Client: The site features a methionine on one of the target's helices. What faces it?

Consultant: A nanobody, with a threonine and a tryptophan against that flexible, nonpolar side chain. The target is DhaM, the phosphoryl donor subunit of dihydroxyacetone kinase from Kallipyga, or possibly one domain of it. All structures here, and all verdicts on whether binding rises, falls or holds, are computed rather than measured.

Client: These are the sequences, numbered sequentially rather than by an antibody scheme.

Target: MVEFLILSHSKNLAQGVKELAEQMAPDVPIQAIGGDSEGNLGSDGEKIIQAISQAGPEGLFVLFDMGSSMMNAQMALEMADPEVQDRVFLADLPLVEGAVQTAVMAQGGDDFQALKAYAQENKAGKLF

Starting nanobody: EVQLVESGGGLVQAGGSLRLSCVASGIDLNFNAAAWYRQPPGNERDWVATILGETRAYADSVKGRFTVSRDNAKNTLYLQMNSLEPEDTATYYCWDLFLDIWGQGTLVTVSS

How do they meet?

Consultant: Binder Thr50 and Trp95 flank that methionine, target Met24. CDR2 lies against the target helix bearing Val100, Gln101, Val104, Met105 and Gln107. From the binder's framework, Tyr37 hydrogen-bonds to target Gln23, and Trp47 rests on target Pro26 and Gln107. Edited residues are always the binder's, and the residues they touch are the target's.

Client: Start with A57S and W95R. Ala57 in CDR2 rests against Gln107, and Trp95 in CDR3 covers Gln23 and Met24.

Consultant: The pair is predicted to destabilize the complex severely, leaving no reliable pose. Replacing a broad aromatic ring with a charge beside methionine is the likelier cause, though neither edit is tested alone.

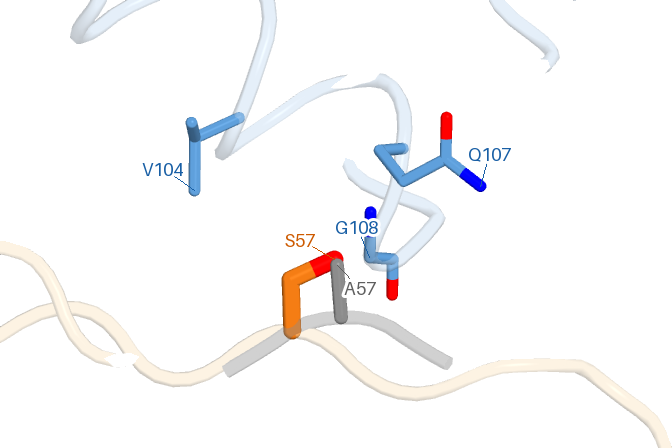
A57S near target Val104, Gln107 and Gly108, with the old side chain gray, the new one orange and target residues blue. Only one of the repeated predictions is pictured each time, with dashes for its possible hydrogen bonds; the text follows the consensus of the predictions, so the two can differ.

Client: What about A35N with T50S? Ala35 in CDR1 has no steady contact; Thr50 in CDR2 hydrogen-bonds to Met24's backbone and touches Met24 and Val104.

Consultant: The modelled interface improves, making this the running best. Asn35 hydrogen-bonds to Gln23's backbone, while Ser50 keeps threonine's bond and Met24 contact but leaves Val104. Binder Ala33 now meets Met24 as Trp95 loses it. The added bond or the slimmer hydroxyl side chain could be responsible.

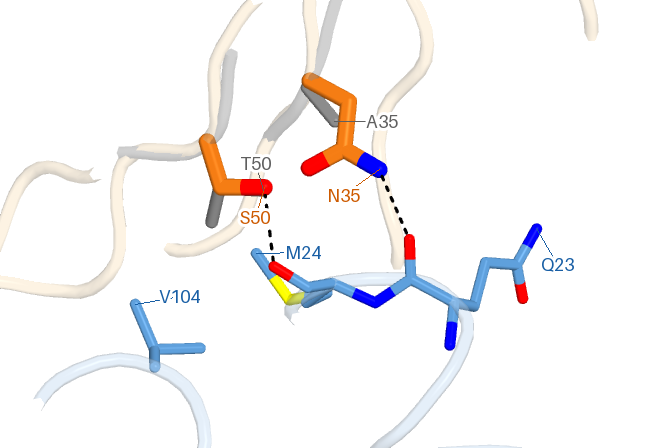
T50S and A35N with target Gln23, Met24 and Val104.

Client: Next come N32H, S50T and T55S. Asn32 lacks steady contact, Ser50 holds Met24, and Thr55 in CDR2 hydrogen-bonds to Gln101 while touching Val104 and Met105.

Consultant: Here the modelled interface deteriorates sharply, with no dependable pose. Both hydroxyls survive, and the starting design accommodates Thr50, so the size of the loss is hard to explain.

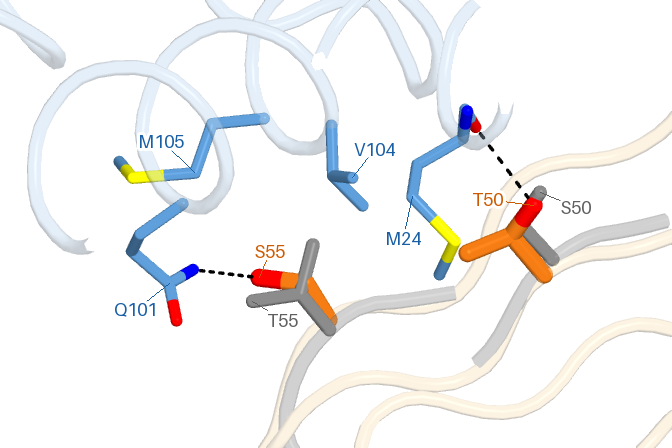
T55S and S50T with target Met24, Gln101, Val104 and Met105.

Client: And T55M with D100K? Thr55 has that Gln101 bond, whereas binder Asp100 in CDR3 touches nothing consistently.

Consultant: This mutant is predicted to destabilize the complex greatly and finds no convincing placement. Methionine is longer and lacks the hydroxyl, which may matter, but so may the charge reversal.

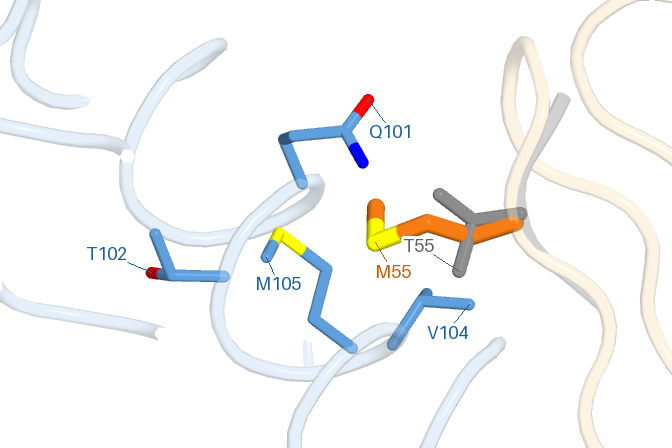
T55M, overlaid on the earlier pose, with target Gln101, Thr102, Val104 and Met105.

Client: Consider A33I and I51F. Ala33 in CDR1 lies against Met24, which Ile51 in CDR2 only grazes.

Consultant: The modelled interface deteriorates badly, and the pose becomes uncertain. Both edits add bulk, perhaps crowding Met24 or distorting the loops around it.

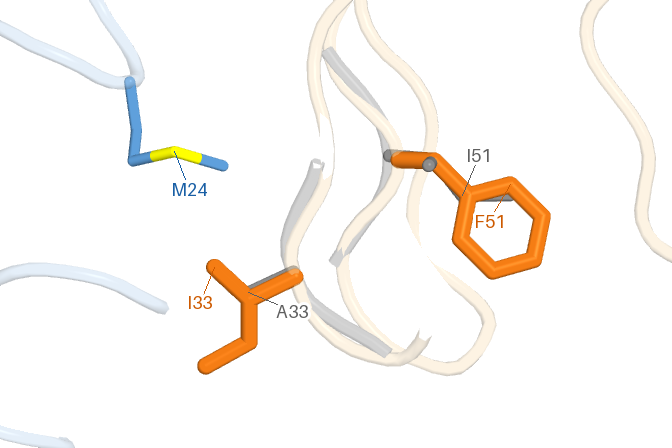
A33I and I51F with target Met24.

Client: How about A34V and L52I? Ala34 in CDR1 skims Met24; Leu52 in CDR2 sits on Val100, Gln101 and Val104.

Consultant: Together they are predicted to stabilize the complex, and both enter the running best. Each keeps its predecessor's contacts, while binder Asn35 and Leu97 gain contact with Met24. That suggests the loops settle more closely around the methionine.

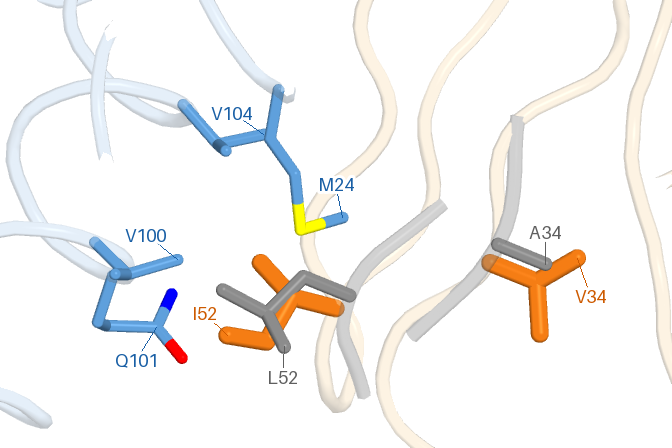
L52I and A34V with target Met24, Val100, Gln101 and Val104.

Client: Take I51L and R56K, both in CDR2. Ile51 brushes Met24, and Arg56 brushes Gly108.

Consultant: The modelled interface is essentially unchanged, so the running best stands. Both contacts stay marginal, and binder Leu97 slips off Met24. Similar side chains seem acceptable at these peripheral positions.

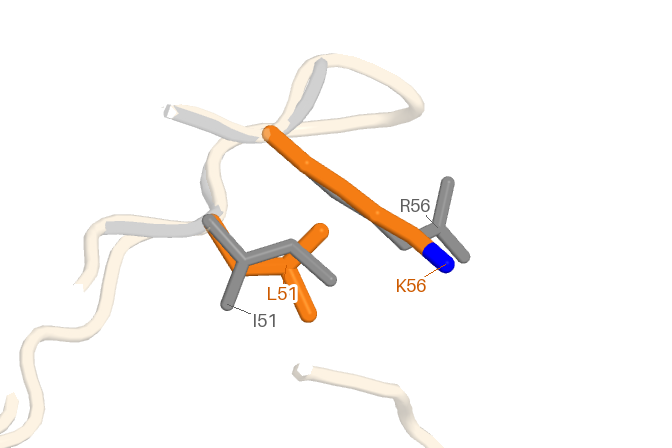
I51L and R56K, with no target residue near enough to draw.

Client: What of S50Y and R56Y? Ser50 bonds to Met24's backbone, and Arg56 hardly reaches Gly108.

Consultant: A large destabilization is predicted, with no trustworthy pose. Tyrosine has a hydroxyl too, but at the end of a ring that probably cannot fit where serine does.

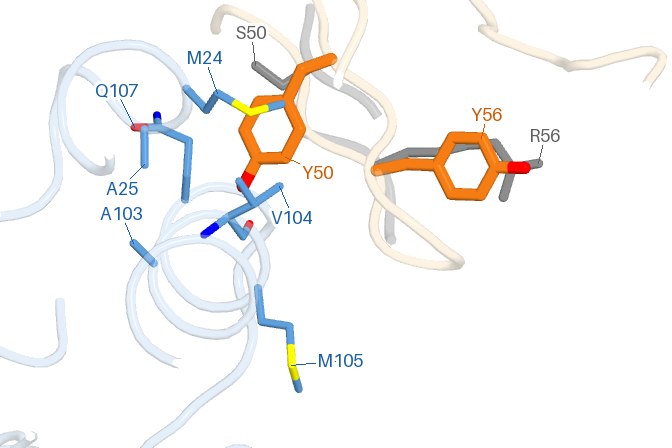
S50Y and R56Y, overlaid on the earlier pose, with target Met24, Ala25, Val104 and Gln107.

Client: Then S50I and T55Y, where the old residues hydrogen-bond to Met24 and Gln101 respectively?

Consultant: The modelled interface deteriorates steeply, and no clear pose emerges. Two short hydroxyl side chains give way to larger ones, plausibly costing both bonds and pushing the surfaces apart.

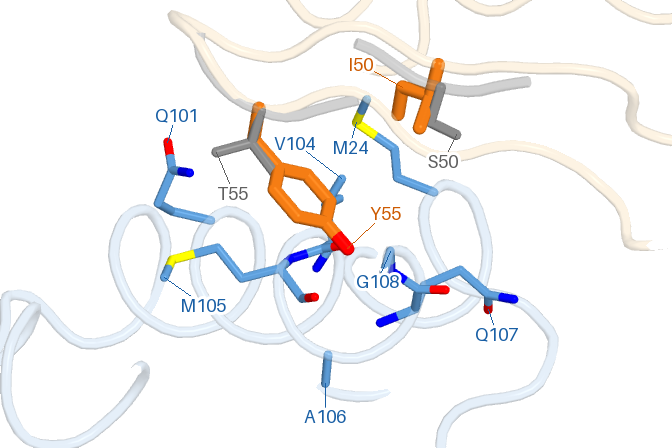
T55Y and S50I, overlaid on the earlier pose, with target Met24, Gln101, Val104 and Met105.

Client: Now A33G, N35A and I52L. Ala33 touches Met24, Asn35 touches it and bonds to Gln23's backbone, and Ile52 covers Val100, Gln101 and Val104.

Consultant: These are predicted to stabilize the complex, and all three carry into the running best. Gly33 and Ala35 make only faint contact, and Leu52 covers the same patch. Binder Tyr37 picks up the Gln23 backbone bond, and Trp95 returns to Met24. Smaller CDR1 residues may give those rings room; the Asn35 bond appears dispensable.

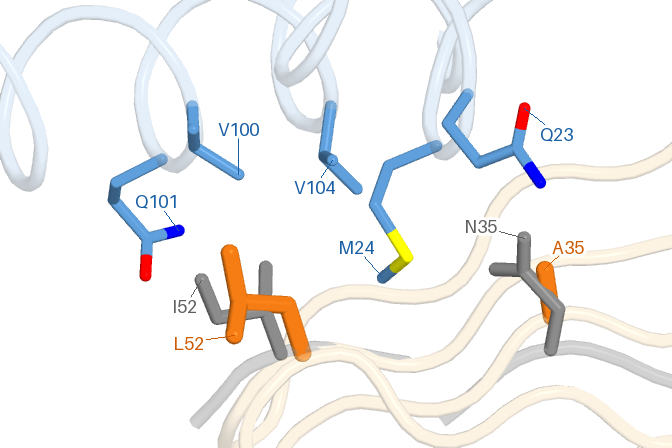
I52L and N35A with target Gln23, Met24, Val100, Gln101 and Val104.

Client: Suppose V34W, S50V and L52I. Val34 grazes Met24, Ser50 bonds to its backbone, and Leu52 lies on Val100, Gln101 and Val104.

Consultant: The modelled interface deteriorates drastically, without a credible pose. Ile52 is tolerated earlier, so suspicion falls on the bulky tryptophan or the missing hydroxyl at 50.

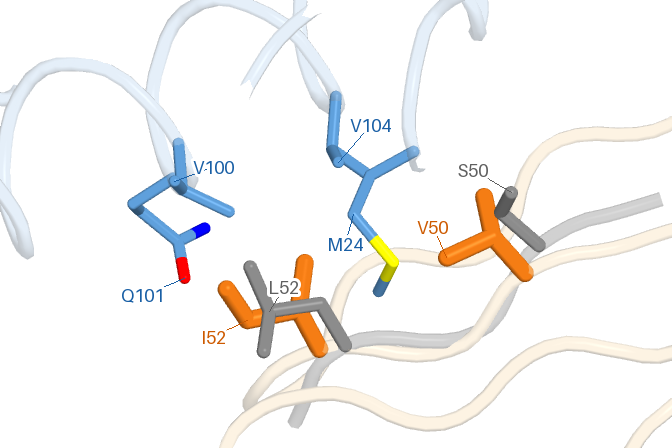
L52I and S50V with target Met24, Val100, Gln101 and Val104.

Client: What happens with V34R, S50T and I51N? Val34 and Ile51 only skirt Met24, while Ser50 hydrogen-bonds to it.

Consultant: They are predicted to destabilize the complex strongly. Yet Thr50 keeps the bond and adds Val104, and the other two still skirt Met24, so contacts don't explain it. Positions 34 and 51 usually face into a nanobody's core, where polar replacements could upset the fold.

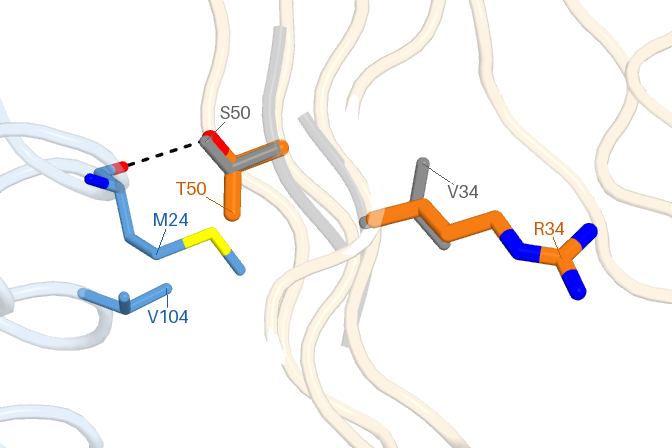
S50T and V34R with target Met24 and Val104.

Client: And L52F with T55S? Leu52 covers Val100, Gln101 and Val104; Thr55 bonds to Gln101 and touches Val104 and Met105.

Consultant: The modelled interface deteriorates. Phe52 keeps leucine's partners and adds Met24, while Ser55 keeps the bond but loses Val104 and Met105. Threonine's methyl group may be valuable on that nonpolar patch, or the ring may fit poorly.

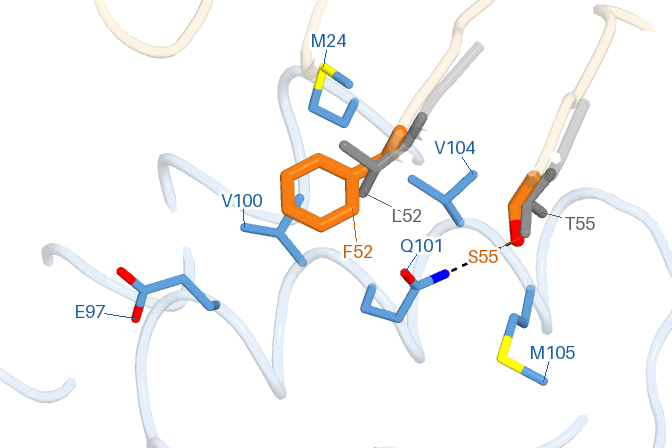
L52F and T55S with target Met24, Val100, Gln101, Val104 and Met105.

Client: Try R56I and A57P. Arg56 just reaches Gly108, and Ala57 rests on Gln107.

Consultant: The prediction is a destabilized complex. Ile56 has no steady contact and Pro57 adds Val104 to Gln107, but binder Thr55 loses its Gln101 bond. Proline's rigid backbone may reshape CDR2 enough to misplace that hydroxyl.

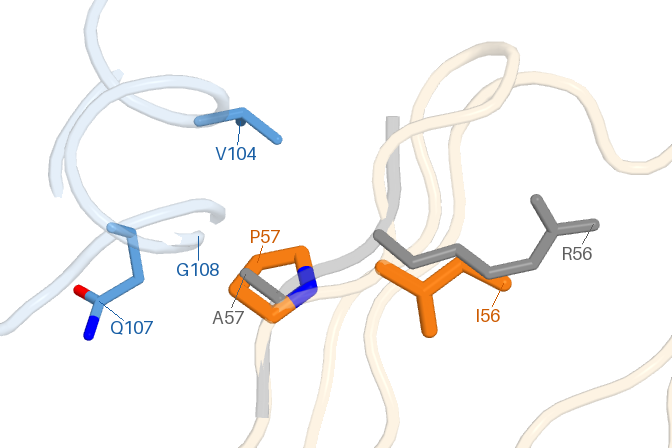
A57P and R56I with target Val104, Gln107 and Gly108.

Client: How do V34P and T55V fare? Val34 is marginal to Met24, and Thr55 spans Gln101, Val104 and Met105.

Consultant: The modelled interface deteriorates heavily, with no settled pose. Valine matches threonine's shape but cannot make its side-chain hydrogen bond, and proline could disrupt the strand beneath CDR1. Either might suffice.

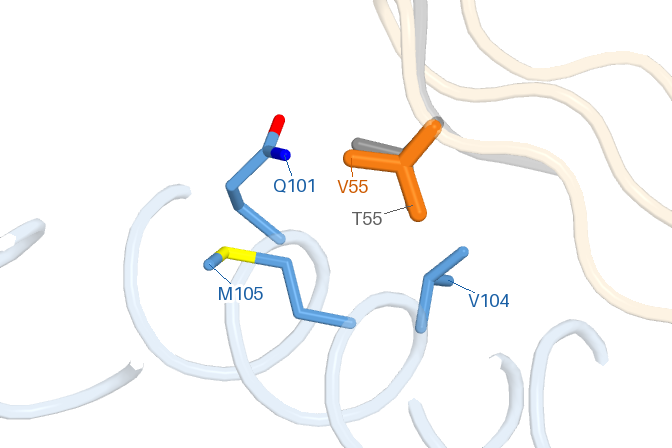
T55V with target Gln101, Val104 and Met105.

Client: What about G33A and I51Y, at two residues that scarcely touch Met24?

Consultant: They are predicted to destabilize the complex by a wide margin. Both contacts remain faint, and binder Leu97 loses Met24, as it also does in the neutral mutant. Earlier designs accommodate Ala33, so I suspect the ring at 51, echoing the Phe51 mutant.

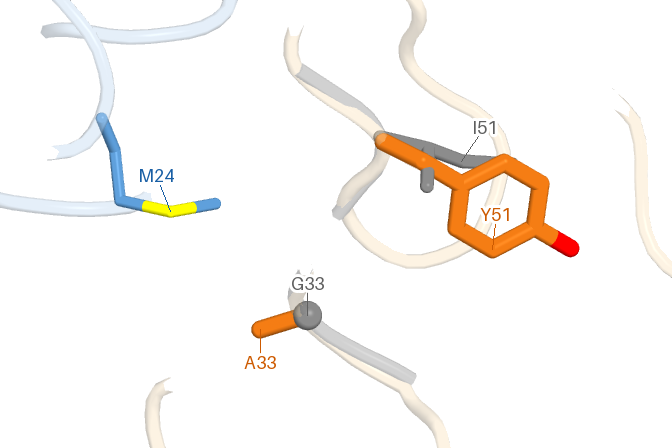
G33A and I51Y with target Met24.

Client: Next, S50I, L52G and R56Q. Ser50 holds Met24, Leu52 covers Val100, Gln101 and Val104, and Arg56 brushes Gly108.

Consultant: The modelled interface deteriorates profoundly, leaving the pose undefined. Glycine offers the two target valines no side chain, and isoleucine offers the backbone no hydroxyl; both probably contribute.

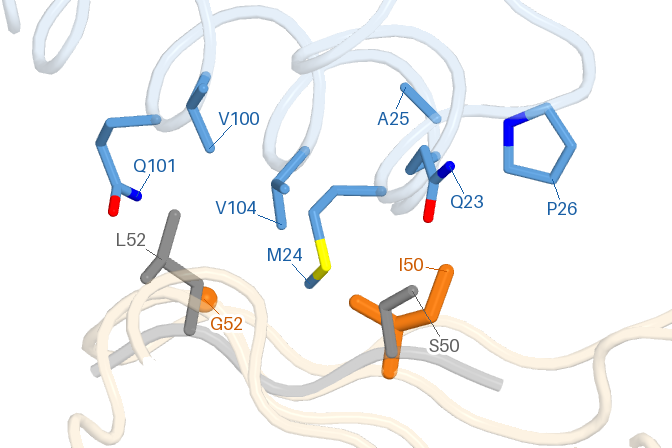
L52G and S50I with target Gln23, Met24, Val100, Gln101 and Val104.

Client: And S50G with L97F? Ser50 bonds to Met24's backbone, and binder Leu97 in CDR3 nestles against Leu20 and Met24.

Consultant: A major destabilization is predicted, with no reliable placement. Smallness alone may not be enough at 50, although phenylalanine could equally be too bulky beside Leu20.

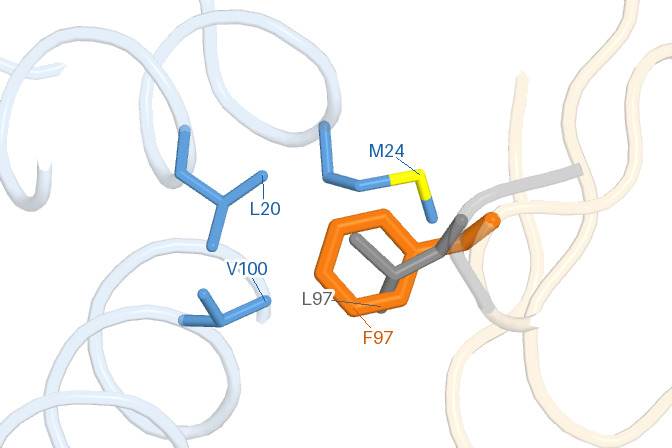
L97F with target Leu20, Met24 and Val100.

Client: Consider V34L, A35M and S50E. Val34 grazes Met24, Ala35 grazes it and Gln23, and Ser50 makes its backbone bond.

Consultant: The modelled interface deteriorates severely, and no pose is convincing. All three grow, probably crowding the site, and glutamate brings a charge that would be costly to bury beside Met24.

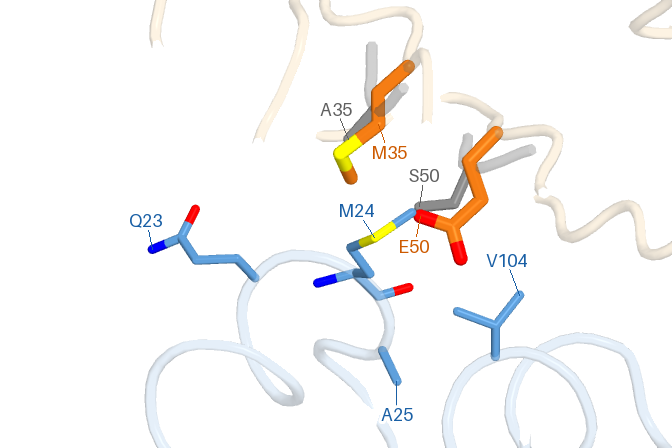
S50E and A35M with target Gln23, Met24, Ala25 and Val104.

Client: Which design comes out best overall?

Consultant: The one carrying A33G, A34V and T50S, with positions 35 and 52 back at their starting residues. It is predicted to bind far better than the start, though its modelled interface is only moderately certain.

Final nanobody: EVQLVESGGGLVQAGGSLRLSCVASGIDLNFNGVAWYRQPPGNERDWVASILGETRAYADSVKGRFTVSRDNAKNTLYLQMNSLEPEDTATYYCWDLFLDIWGQGTLVTVSS

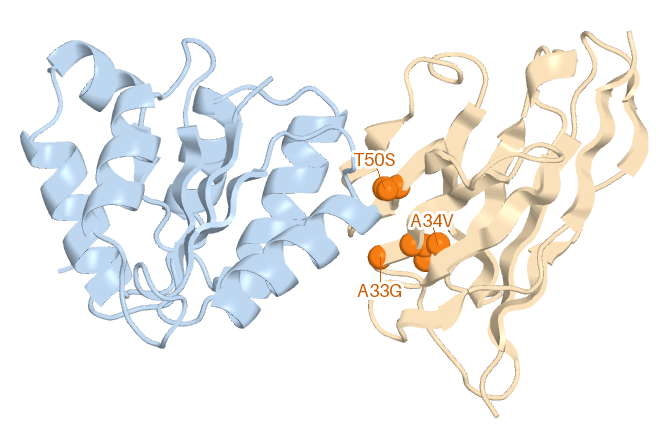
The whole final complex, with the target pale blue, the binder pale orange and side chains that differ from the start as orange spheres.

Client: So what does this target want from a binder?

Consultant: The predictions favor a close, uncharged fit around target Met24: a small hydroxyl side chain at binder 50, serine in the best design, bonding to its backbone, with Trp95 and Leu97 against its side chain. Binder Tyr37 bonds to target Gln23's backbone, and Trp47 covers target Pro26 and Gln107. Along the other target helix, they favor leucine or isoleucine at binder 52 over Val100 and Val104, threonine at 55 to combine the Gln101 bond with nonpolar contact, and alanine at 57 beside Gln107.

They also favor compact residues at binder 33 to 35 and an aliphatic one at 51. They argue against bulk or charge near Met24, losing the hydroxyl at 50 or 55, rings at 51, and proline at 34 or 57. Because every mutant combines edits, each of these preferences is an inference.